The surface this binder has to cover is mostly helical and chemically mixed. Broad aromatic side chains, tryptophan, tyrosine and phenylalanine, offer large greasy faces, but lysines, arginines, aspartates and a histidine are scattered among them. A binder needs enough hydrophobic area to cover the first group, and polar or charged partners in the right places for the second. The target is a bacterial DinB-like domain-containing protein, and the binder is a 91-residue minibinder that meets it mainly through two helices. Nothing here was tested at the bench: the structures, and every effect on binding, are a model's predictions.

Target sequence: MGGQMSVDRSHEKENDAERERLRSLVGRLSDAELAKPMPAGWTVAAVLAHVGFWDARAIYWTDKWEGGAQPSAPDSETREDVEWINESAKPHCLALPPRDAARLALRLAEEADAKVAALSDDLLEKVRAVGPPFNLSRAEHRREHLDDIERALRG

Starting design: MLKFTKTYEEDGLTLTAEVITDSDDEEEFEEAADDADFAAFYAEILMKSFKNNGITDKEELKEKLEDELEEKLEFLRDFFPDYEITLTVEE

In the starting model, the binder's first helix does most of the work. Its Asp34 pairs with the target's Lys64 and lies against the target's Trp61, its Asp37 hydrogen-bonds to the target's Tyr60, and its Phe38 sits among the target's Phe53, Ala56, Arg57 and Tyr60. Further along, the binder's Tyr42, Ile45, Leu46 and Asn53 continue the contact. The second helix adds Glu68 near the target's His92, and Phe75, Leu76 and Phe79 around the target's Trp84. Each trial below changed the best design so far, called the reference.

Trial 1 made one mutation, lysine 72 to arginine, on the binder's second helix. The lysine had only a light contact with the target's Ser88. On the matter of lysine 72 to arginine, binding was predicted to improve, and the arginine joined the reference. It made light contacts with the target's Phe53, Ser88, Ala89 and His92. Arginine's larger, flatter head group probably reaches more of this patch while keeping the positive charge.

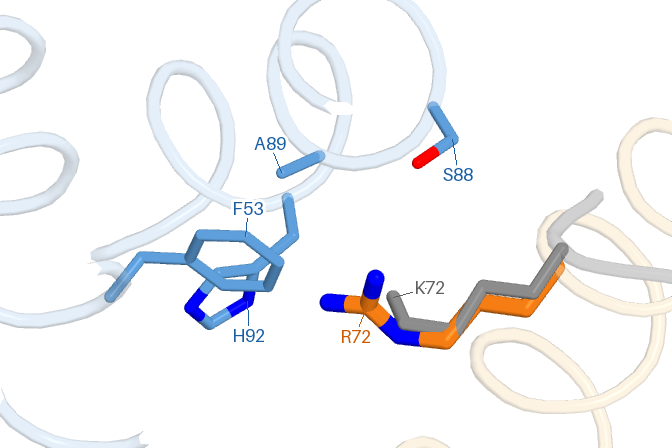
Lysine 72 (gray) to arginine (orange) on the binder, with the target's Phe53, Ser88, Ala89 and His92 in blue. Only one of the repeated predictions is pictured each time, with dashes for its possible hydrogen bonds; only those that persist from model to model count as bonds in the text.

Trial 2 combined three mutations: glutamate 68 to tyrosine, leucine 73 to valine and phenylalanine 80 to tyrosine. Glu68 lay against the target's His92; the other two had no lasting contact with the target. What happened to predicted binding with this trio was that it went up, and all three were carried forward. Tyr68 still lay against the target's His92, and the binder's Arg72 now hydrogen-bonded to the target's Ser88. An aromatic ring may suit the histidine better than a carboxylate does, but the trial cannot divide the credit.

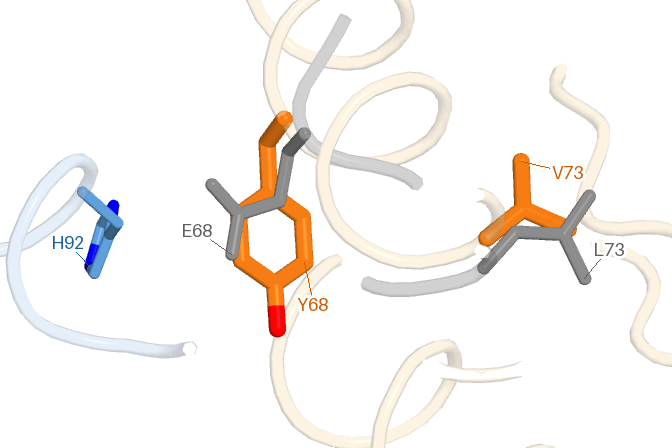
Glutamate 68 to tyrosine and leucine 73 to valine on the binder, near the target's His92.

Trial 3 made the mutation serine 49 to alanine. This small residue, late in the first helix, lightly touched the target's Leu104 and Arg107. The serine 49 to alanine variant's affinity for the target was predicted to decrease, so serine stayed. The alanine kept only the light contact with the target's Leu104. Losing a polar group beside the target's arginine is a plausible reason.

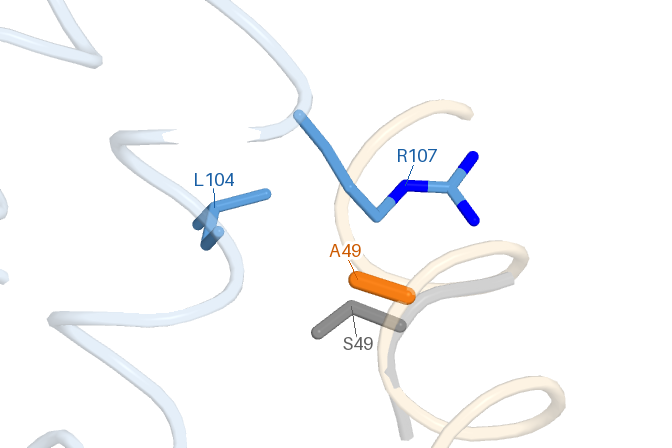
Serine 49 to alanine on the binder, beside the target's Leu104 and Arg107.

Trial 4 brought together glutamate 31 to leucine, alanine 39 to glutamate and aspartate 78 to glutamate. Glu31, on the first helix, lay against the target's Asp75, placing two negative charges close together. Ala39 and Asp78 had no lasting contact with the target. Where these three were made, this binder's predicted affinity climbed, and all three entered the reference. Leu31 rested on the target's Pro74 and Asp75, Glu39 only grazed the target's Phe53, and Glu78 still touched nothing steadily. The binder's Arg72 also gained a hydrogen bond to the backbone of the target's Ser88. Relief of the charge clash at position 31 is the likeliest contributor, though the three were not tested apart.

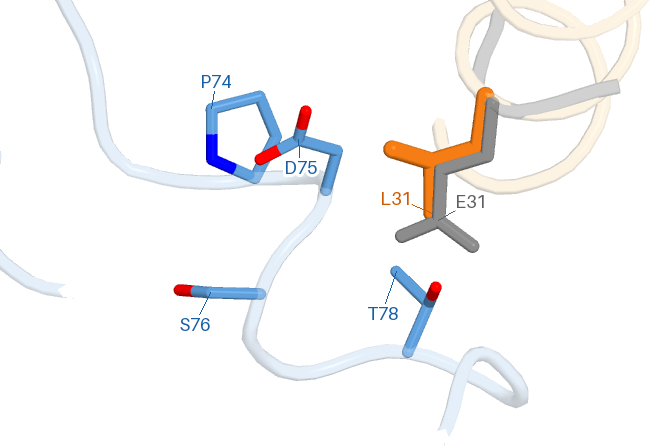
Glutamate 31 to leucine on the binder, with the target's Pro74, Asp75, Ser76 and Thr78.

Trial 5 changed aspartate 34 to glutamate, aspartate 35 to serine and tyrosine 68 to tryptophan. Asp34 paired with the target's Lys64 and lay against the target's Trp61, Asp35 lightly touched the target's Arg57, and Tyr68 covered the target's His92. On the matter of this trio, binding was predicted to suffer badly, and the reference stood. Yet Glu34 kept both of its partners and Trp68 still lay against the histidine. Only Ser35 lost its contact, and with it a negative charge near the target's arginine. That may have contributed, but seems a small change for so large a fall.

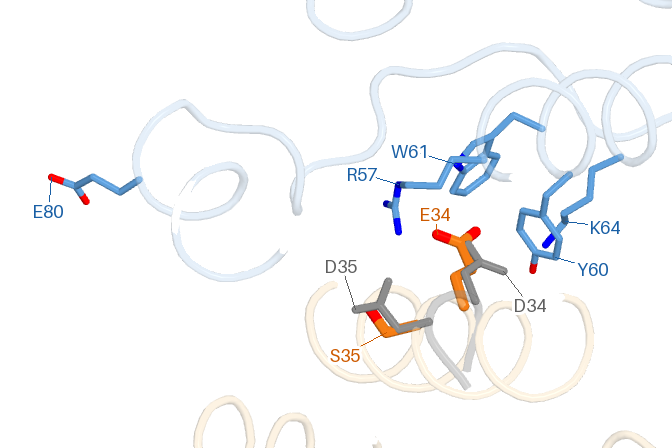
Aspartate 34 to glutamate and aspartate 35 to serine on the binder, with the target's Arg57, Tyr60, Trp61, Lys64 and Glu80.

Trial 6 tested leucine 31 to tyrosine, tyrosine 42 to phenylalanine and leucine 46 to phenylalanine, all on the first helix. Leu31 rested on the target's Pro74 and Asp75. Tyr42 sat against the target's Phe53, Ala56 and His92 and hydrogen-bonded to that histidine, which Leu46 also touched. What happened to predicted binding with these changes was that it went down, by a wide margin, and none was kept. Tyr31 held only the target's Asp75, Phe42 lost the histidine altogether, and Phe46 moved to the target's Leu96. The binder's Glu71 did pick up a hydrogen bond to the target's His92. Phenylalanine has no hydroxyl to replace tyrosine's hydrogen bond, which may be part of the cost.

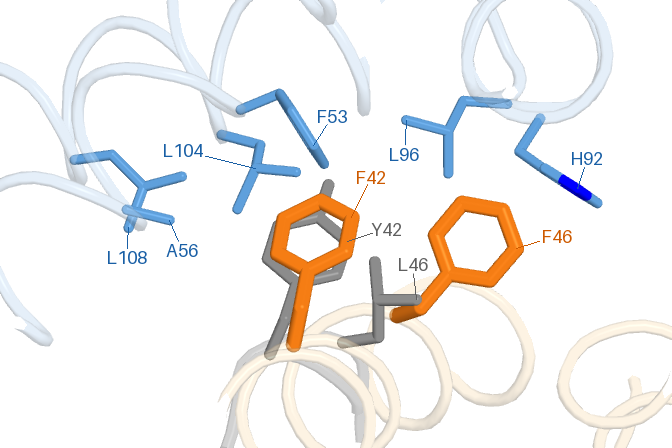
Tyrosine 42 to phenylalanine and leucine 46 to phenylalanine on the binder, with the target's Phe53, Ala56, His92, Leu96, Leu104 and Leu108.

Trial 7 paired two first-helix mutations, tyrosine 42 to leucine and isoleucine 45 to tyrosine, with proline 81 to tryptophan in a loop. Tyr42 had the contacts just described, Ile45 lay against the target's Leu108, and Pro81 had no steady partner. The triple variant's affinity for the target was predicted to decrease sharply, leaving the reference unchanged. Leu42 touched only the target's Phe53. Tyr45 kept the target's Leu108 and gained a hydrogen bond to the target's Glu111, while Trp81 found nothing. The binder's Asn53 and Arg72 also lost packing against the target's Asp100 and Ser88. Again a tyrosine 42 replacement that cannot hydrogen-bond to the target's histidine is a reasonable suspect, but not a proven one.

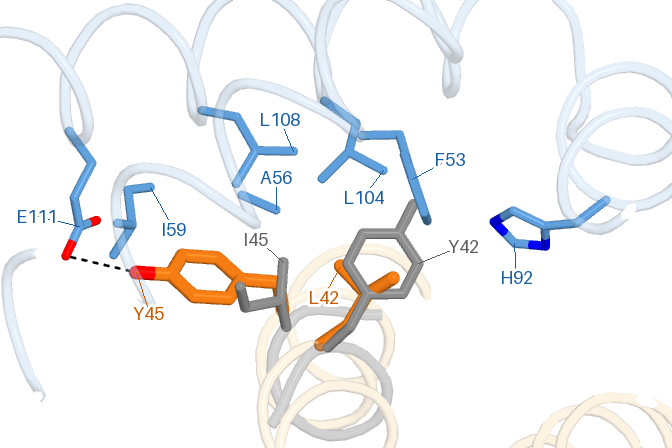
Isoleucine 45 to tyrosine and tyrosine 42 to leucine on the binder, with the target's Phe53, Ala56, Ile59, His92, Leu104, Leu108 and Glu111.

Trial 8 joined leucine 31 to phenylalanine, phenylalanine 41 to tyrosine and asparagine 53 to lysine. Leu31 covered the target's Pro74 and Asp75, Phe41 lay against the target's Ile59 and Tyr60, and Asn53 hydrogen-bonded to the target's Asp100. Where these were made, this binder's predicted affinity slipped a long way, and all three were dropped. The model could not place the variant reliably, so no new contacts can be read. Charge alone does not explain the result, since a lysine should attract the target's aspartate.

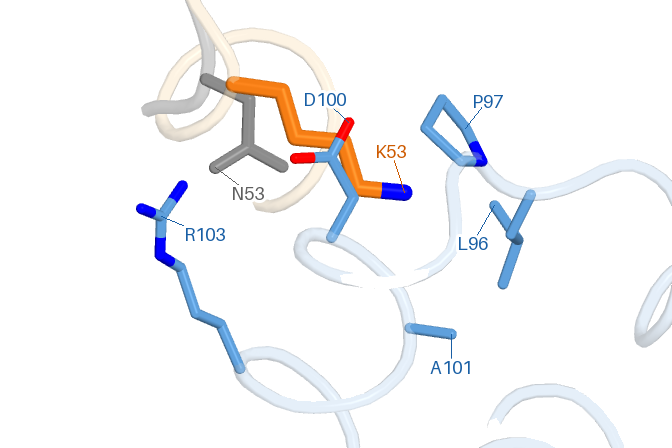
Asparagine 53 to lysine on the binder, laid onto the earlier design's pose, with the target's Leu96, Pro97, Asp100, Ala101 and Arg103.

Trial 9 changed aspartate 34 to tryptophan, leucine 46 to arginine and proline 81 to threonine. Asp34 held the target's Lys64 and Trp61, Leu46 lay against the target's His92, and Pro81 was free of the target. On the matter of this combination, binding was predicted to suffer severely, so the reference held. The model gave no trustworthy placement for the variant. Tryptophan cannot supply the negative charge that pairs with the target's lysine, one likely part of the loss.

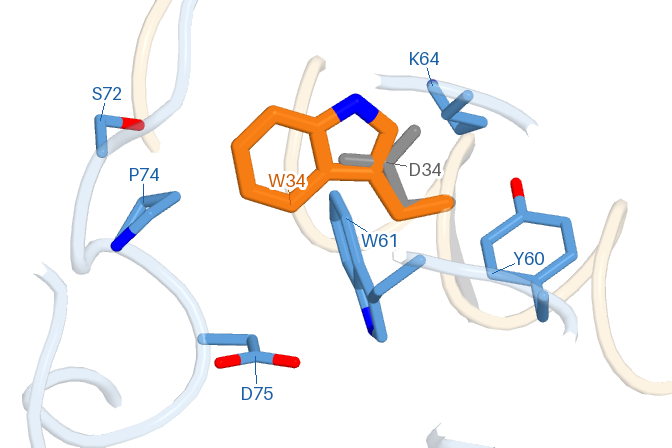
Aspartate 34 to tryptophan on the binder, laid onto the earlier design's pose, with the target's Tyr60, Trp61, Lys64, Ser72, Pro74 and Asp75.

Trial 10 returned to aspartate 34 to glutamate, now with alanine 40 to isoleucine and asparagine 52 to glutamate. Asp34 had its usual pairing, Ala40 had no steady contact, and Asn52 only brushed the target's Arg107. What happened to predicted binding with this set was that it stayed about where it was, and the reference was not replaced. Glu34 kept the target's Trp61 but lost the salt bridge to the target's Lys64, while Glu52 formed a new one with the target's Arg107. Ile40 still touched nothing steadily. One salt bridge gained for one lost may have balanced out.

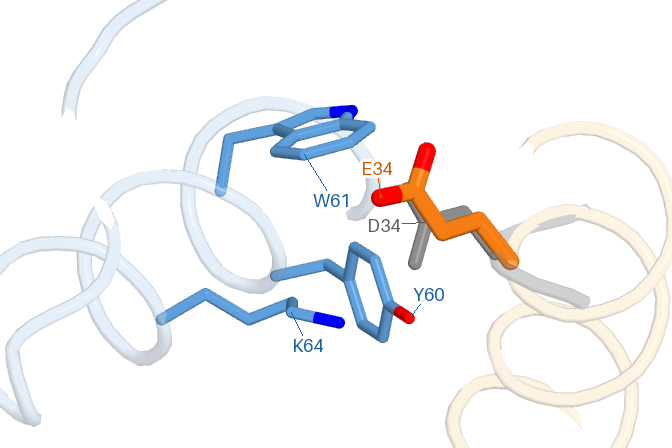
Aspartate 34 to glutamate on the binder, with the target's Tyr60, Trp61 and Lys64.

Trial 11 made phenylalanine 75 to glutamine on the second helix. The phenylalanine lay against the target's Trp84 and Ser88. The glutamine variant's affinity for the target was predicted to be maintained, roughly level with the reference, which remained in place. Gln75 kept the target's Ser88 but gave up the tryptophan. The contacts alone do not say why that loss cost so little.

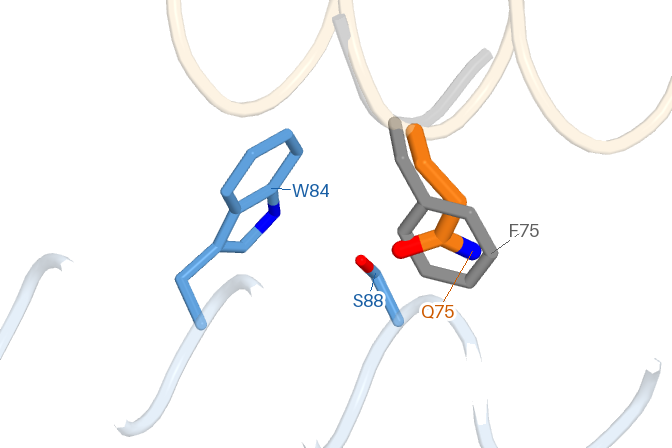
Phenylalanine 75 to glutamine on the binder, with the target's Trp84 and Ser88.

Trial 12 made proline 81 to arginine, at a loop position without a steady contact. Where it was made, this binder's predicted affinity was essentially preserved, and proline stayed in the reference. Arg81 formed no steady contact either, which fits the flat result.

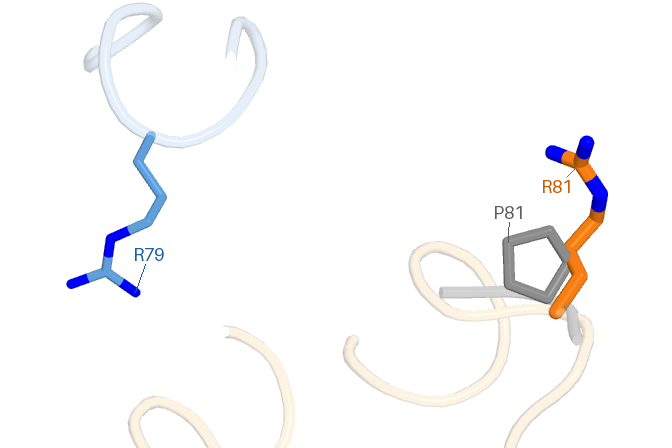
Proline 81 to arginine on the binder, near the target's Arg79.

Trial 13 combined tyrosine 68 to histidine, arginine 72 to aspartate and proline 81 to tryptophan. Tyr68 lay against the target's His92. Arg72 hydrogen-bonded to the target's Ser88, through both its side chain and its backbone, and also touched the target's Ala89. Pro81 had no steady contact. On the matter of this trio, binding was predicted to suffer heavily, and nothing was kept. His68 and Asp72 both hydrogen-bonded to the target's His92, but the contacts with the target's Ser88 and Ala89 were gone. The binder's Tyr42 lost its hydrogen bond to that histidine, and Leu46 its packing there. Aspartate is shorter than arginine and opposite in charge, which probably explains the lost serine contacts.

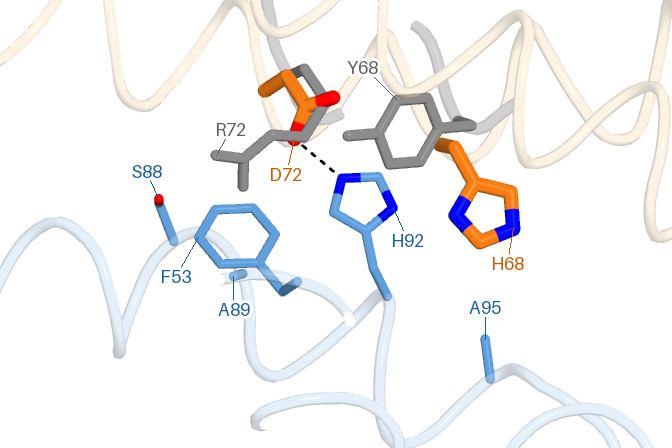
Arginine 72 to aspartate and tyrosine 68 to histidine on the binder, with the target's Phe53, Ser88, Ala89, His92 and Ala95.

Trial 14 tested phenylalanine 38 to leucine, tyrosine 68 to phenylalanine and glutamate 78 to glutamine. Phe38 sat among the target's Phe53, Ala56, Arg57 and Tyr60, Tyr68 lay against the target's His92, and Glu78 had no steady contact. What happened to predicted binding with the three together was that it stayed put, so the reference did too. Leu38 kept only the target's Arg57 and Tyr60, Phe68 still covered the histidine, and Gln78 reached the target's Trp84. That new contact may have offset the smaller side chain at position 38.

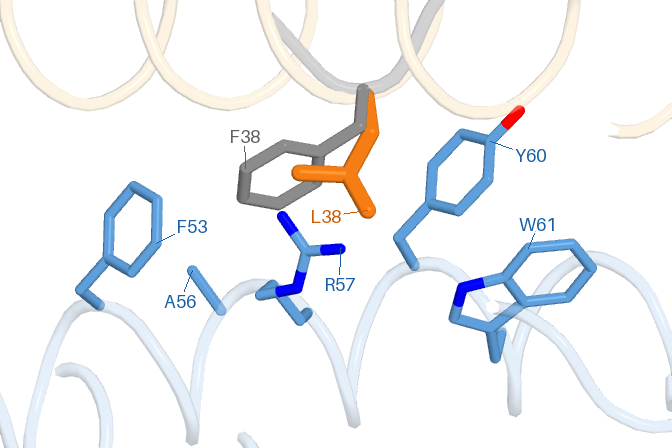
Phenylalanine 38 to leucine on the binder, with the target's Phe53, Ala56, Arg57, Tyr60 and Trp61.

Trial 15 changed tyrosine 8 to phenylalanine, aspartate 37 to phenylalanine and phenylalanine 38 to isoleucine. Tyr8, on a strand, grazed the target's Tyr60. Asp37 hydrogen-bonded to that same tyrosine, and Phe38 had the contacts just described. The triple variant's affinity for the target was predicted to decrease greatly, and the reference was kept. No dependable pose came out of the model. Phenylalanine at 37 cannot make the aspartate's side-chain interactions, a possible contributor.

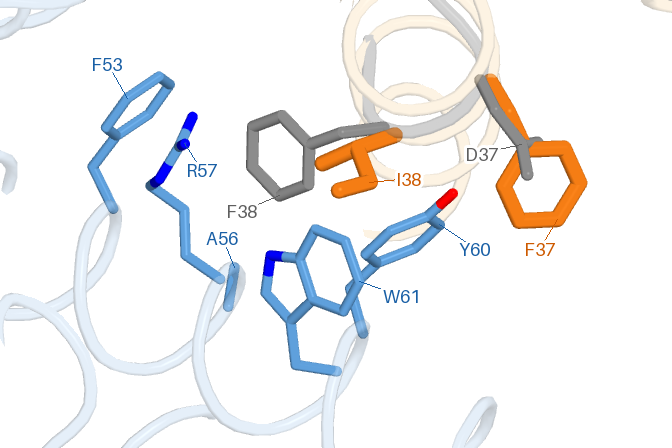
Phenylalanine 38 to isoleucine and aspartate 37 to phenylalanine on the binder, laid onto the earlier design's pose, with the target's Phe53, Ala56, Arg57, Tyr60 and Trp61.

Trial 16 made glutamate 28 to methionine, near the start of the first helix, where the glutamate had no steady contact. Where it was made, this binder's predicted affinity was preserved at about the same level, and the reference kept its glutamate. Met28 made no steady contact either, consistent with a position outside the working interface.

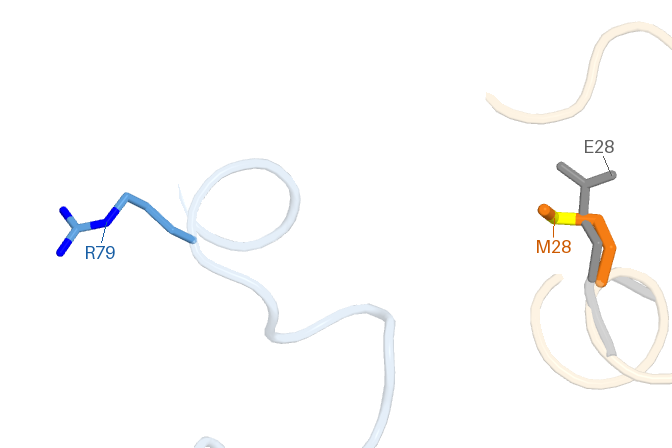
Glutamate 28 to methionine on the binder, near the target's Arg79.

The best design overall is therefore the one that stood after trial 4. It carries leucine 31, glutamate 39, tyrosine 68, arginine 72, valine 73, glutamate 78 and tyrosine 80, and it is predicted to bind far better than the starting design.

Final design: MLKFTKTYEEDGLTLTAEVITDSDDEEEFELAADDADFEAFYAEILMKSFKNNGITDKEELKEKLEDYLEERVEFLREFYPDYEITLTVEE

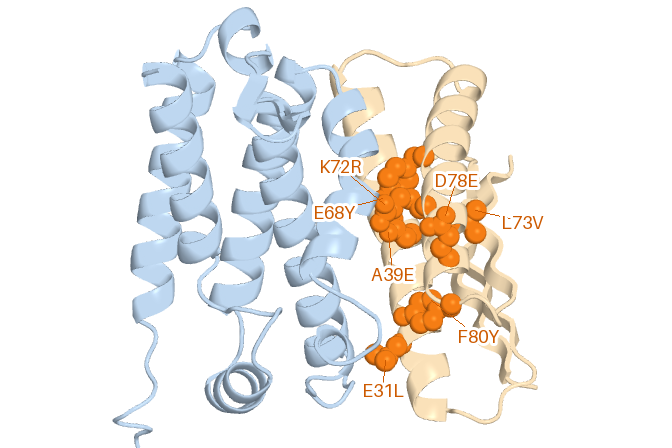
The whole final complex, target in pale blue and binder in pale orange, with the side chains that differ from the start as orange spheres.

What does this target want from a binder? The predictions favor arginine at position 72, where it serves the target's Ser88 and Ala89; this is the clearest gain, since the first step was tested alone. They favor an uncharged, greasy side chain at 31, beside the target's Pro74 and Asp75. Leucine is the best supported there, while tyrosine and phenylalanine appeared only in combinations that fell far. At 68, tyrosine or phenylalanine suits the target's His92; tryptophan and histidine are doubtful, again only from mixed trials.

Along the first helix, the predictions support an acid at 34 for the target's Lys64, aspartate at 37 for the target's Tyr60, and phenylalanine or perhaps leucine at 38. Tyrosine at 42 looks valuable for touching and hydrogen-bonding to the target's His92, and both replacements tried there came in groups that did badly. Serine at 49 is worth keeping, as alanine alone was predicted to weaken binding. Phe41, Ile45, Leu46 and Asn53 are best left alone until their changes are tested singly.

Position 75 accepts glutamine, and 28 and 81 tolerated the single changes tried there, so they offer little to gain. What to avoid is a negative charge near the target's Asp75, and, more tentatively, the loss of the polar partners at 34, 37 and 42. New contacts are not enough in themselves: several variants gained hydrogen bonds and were still predicted to bind far worse.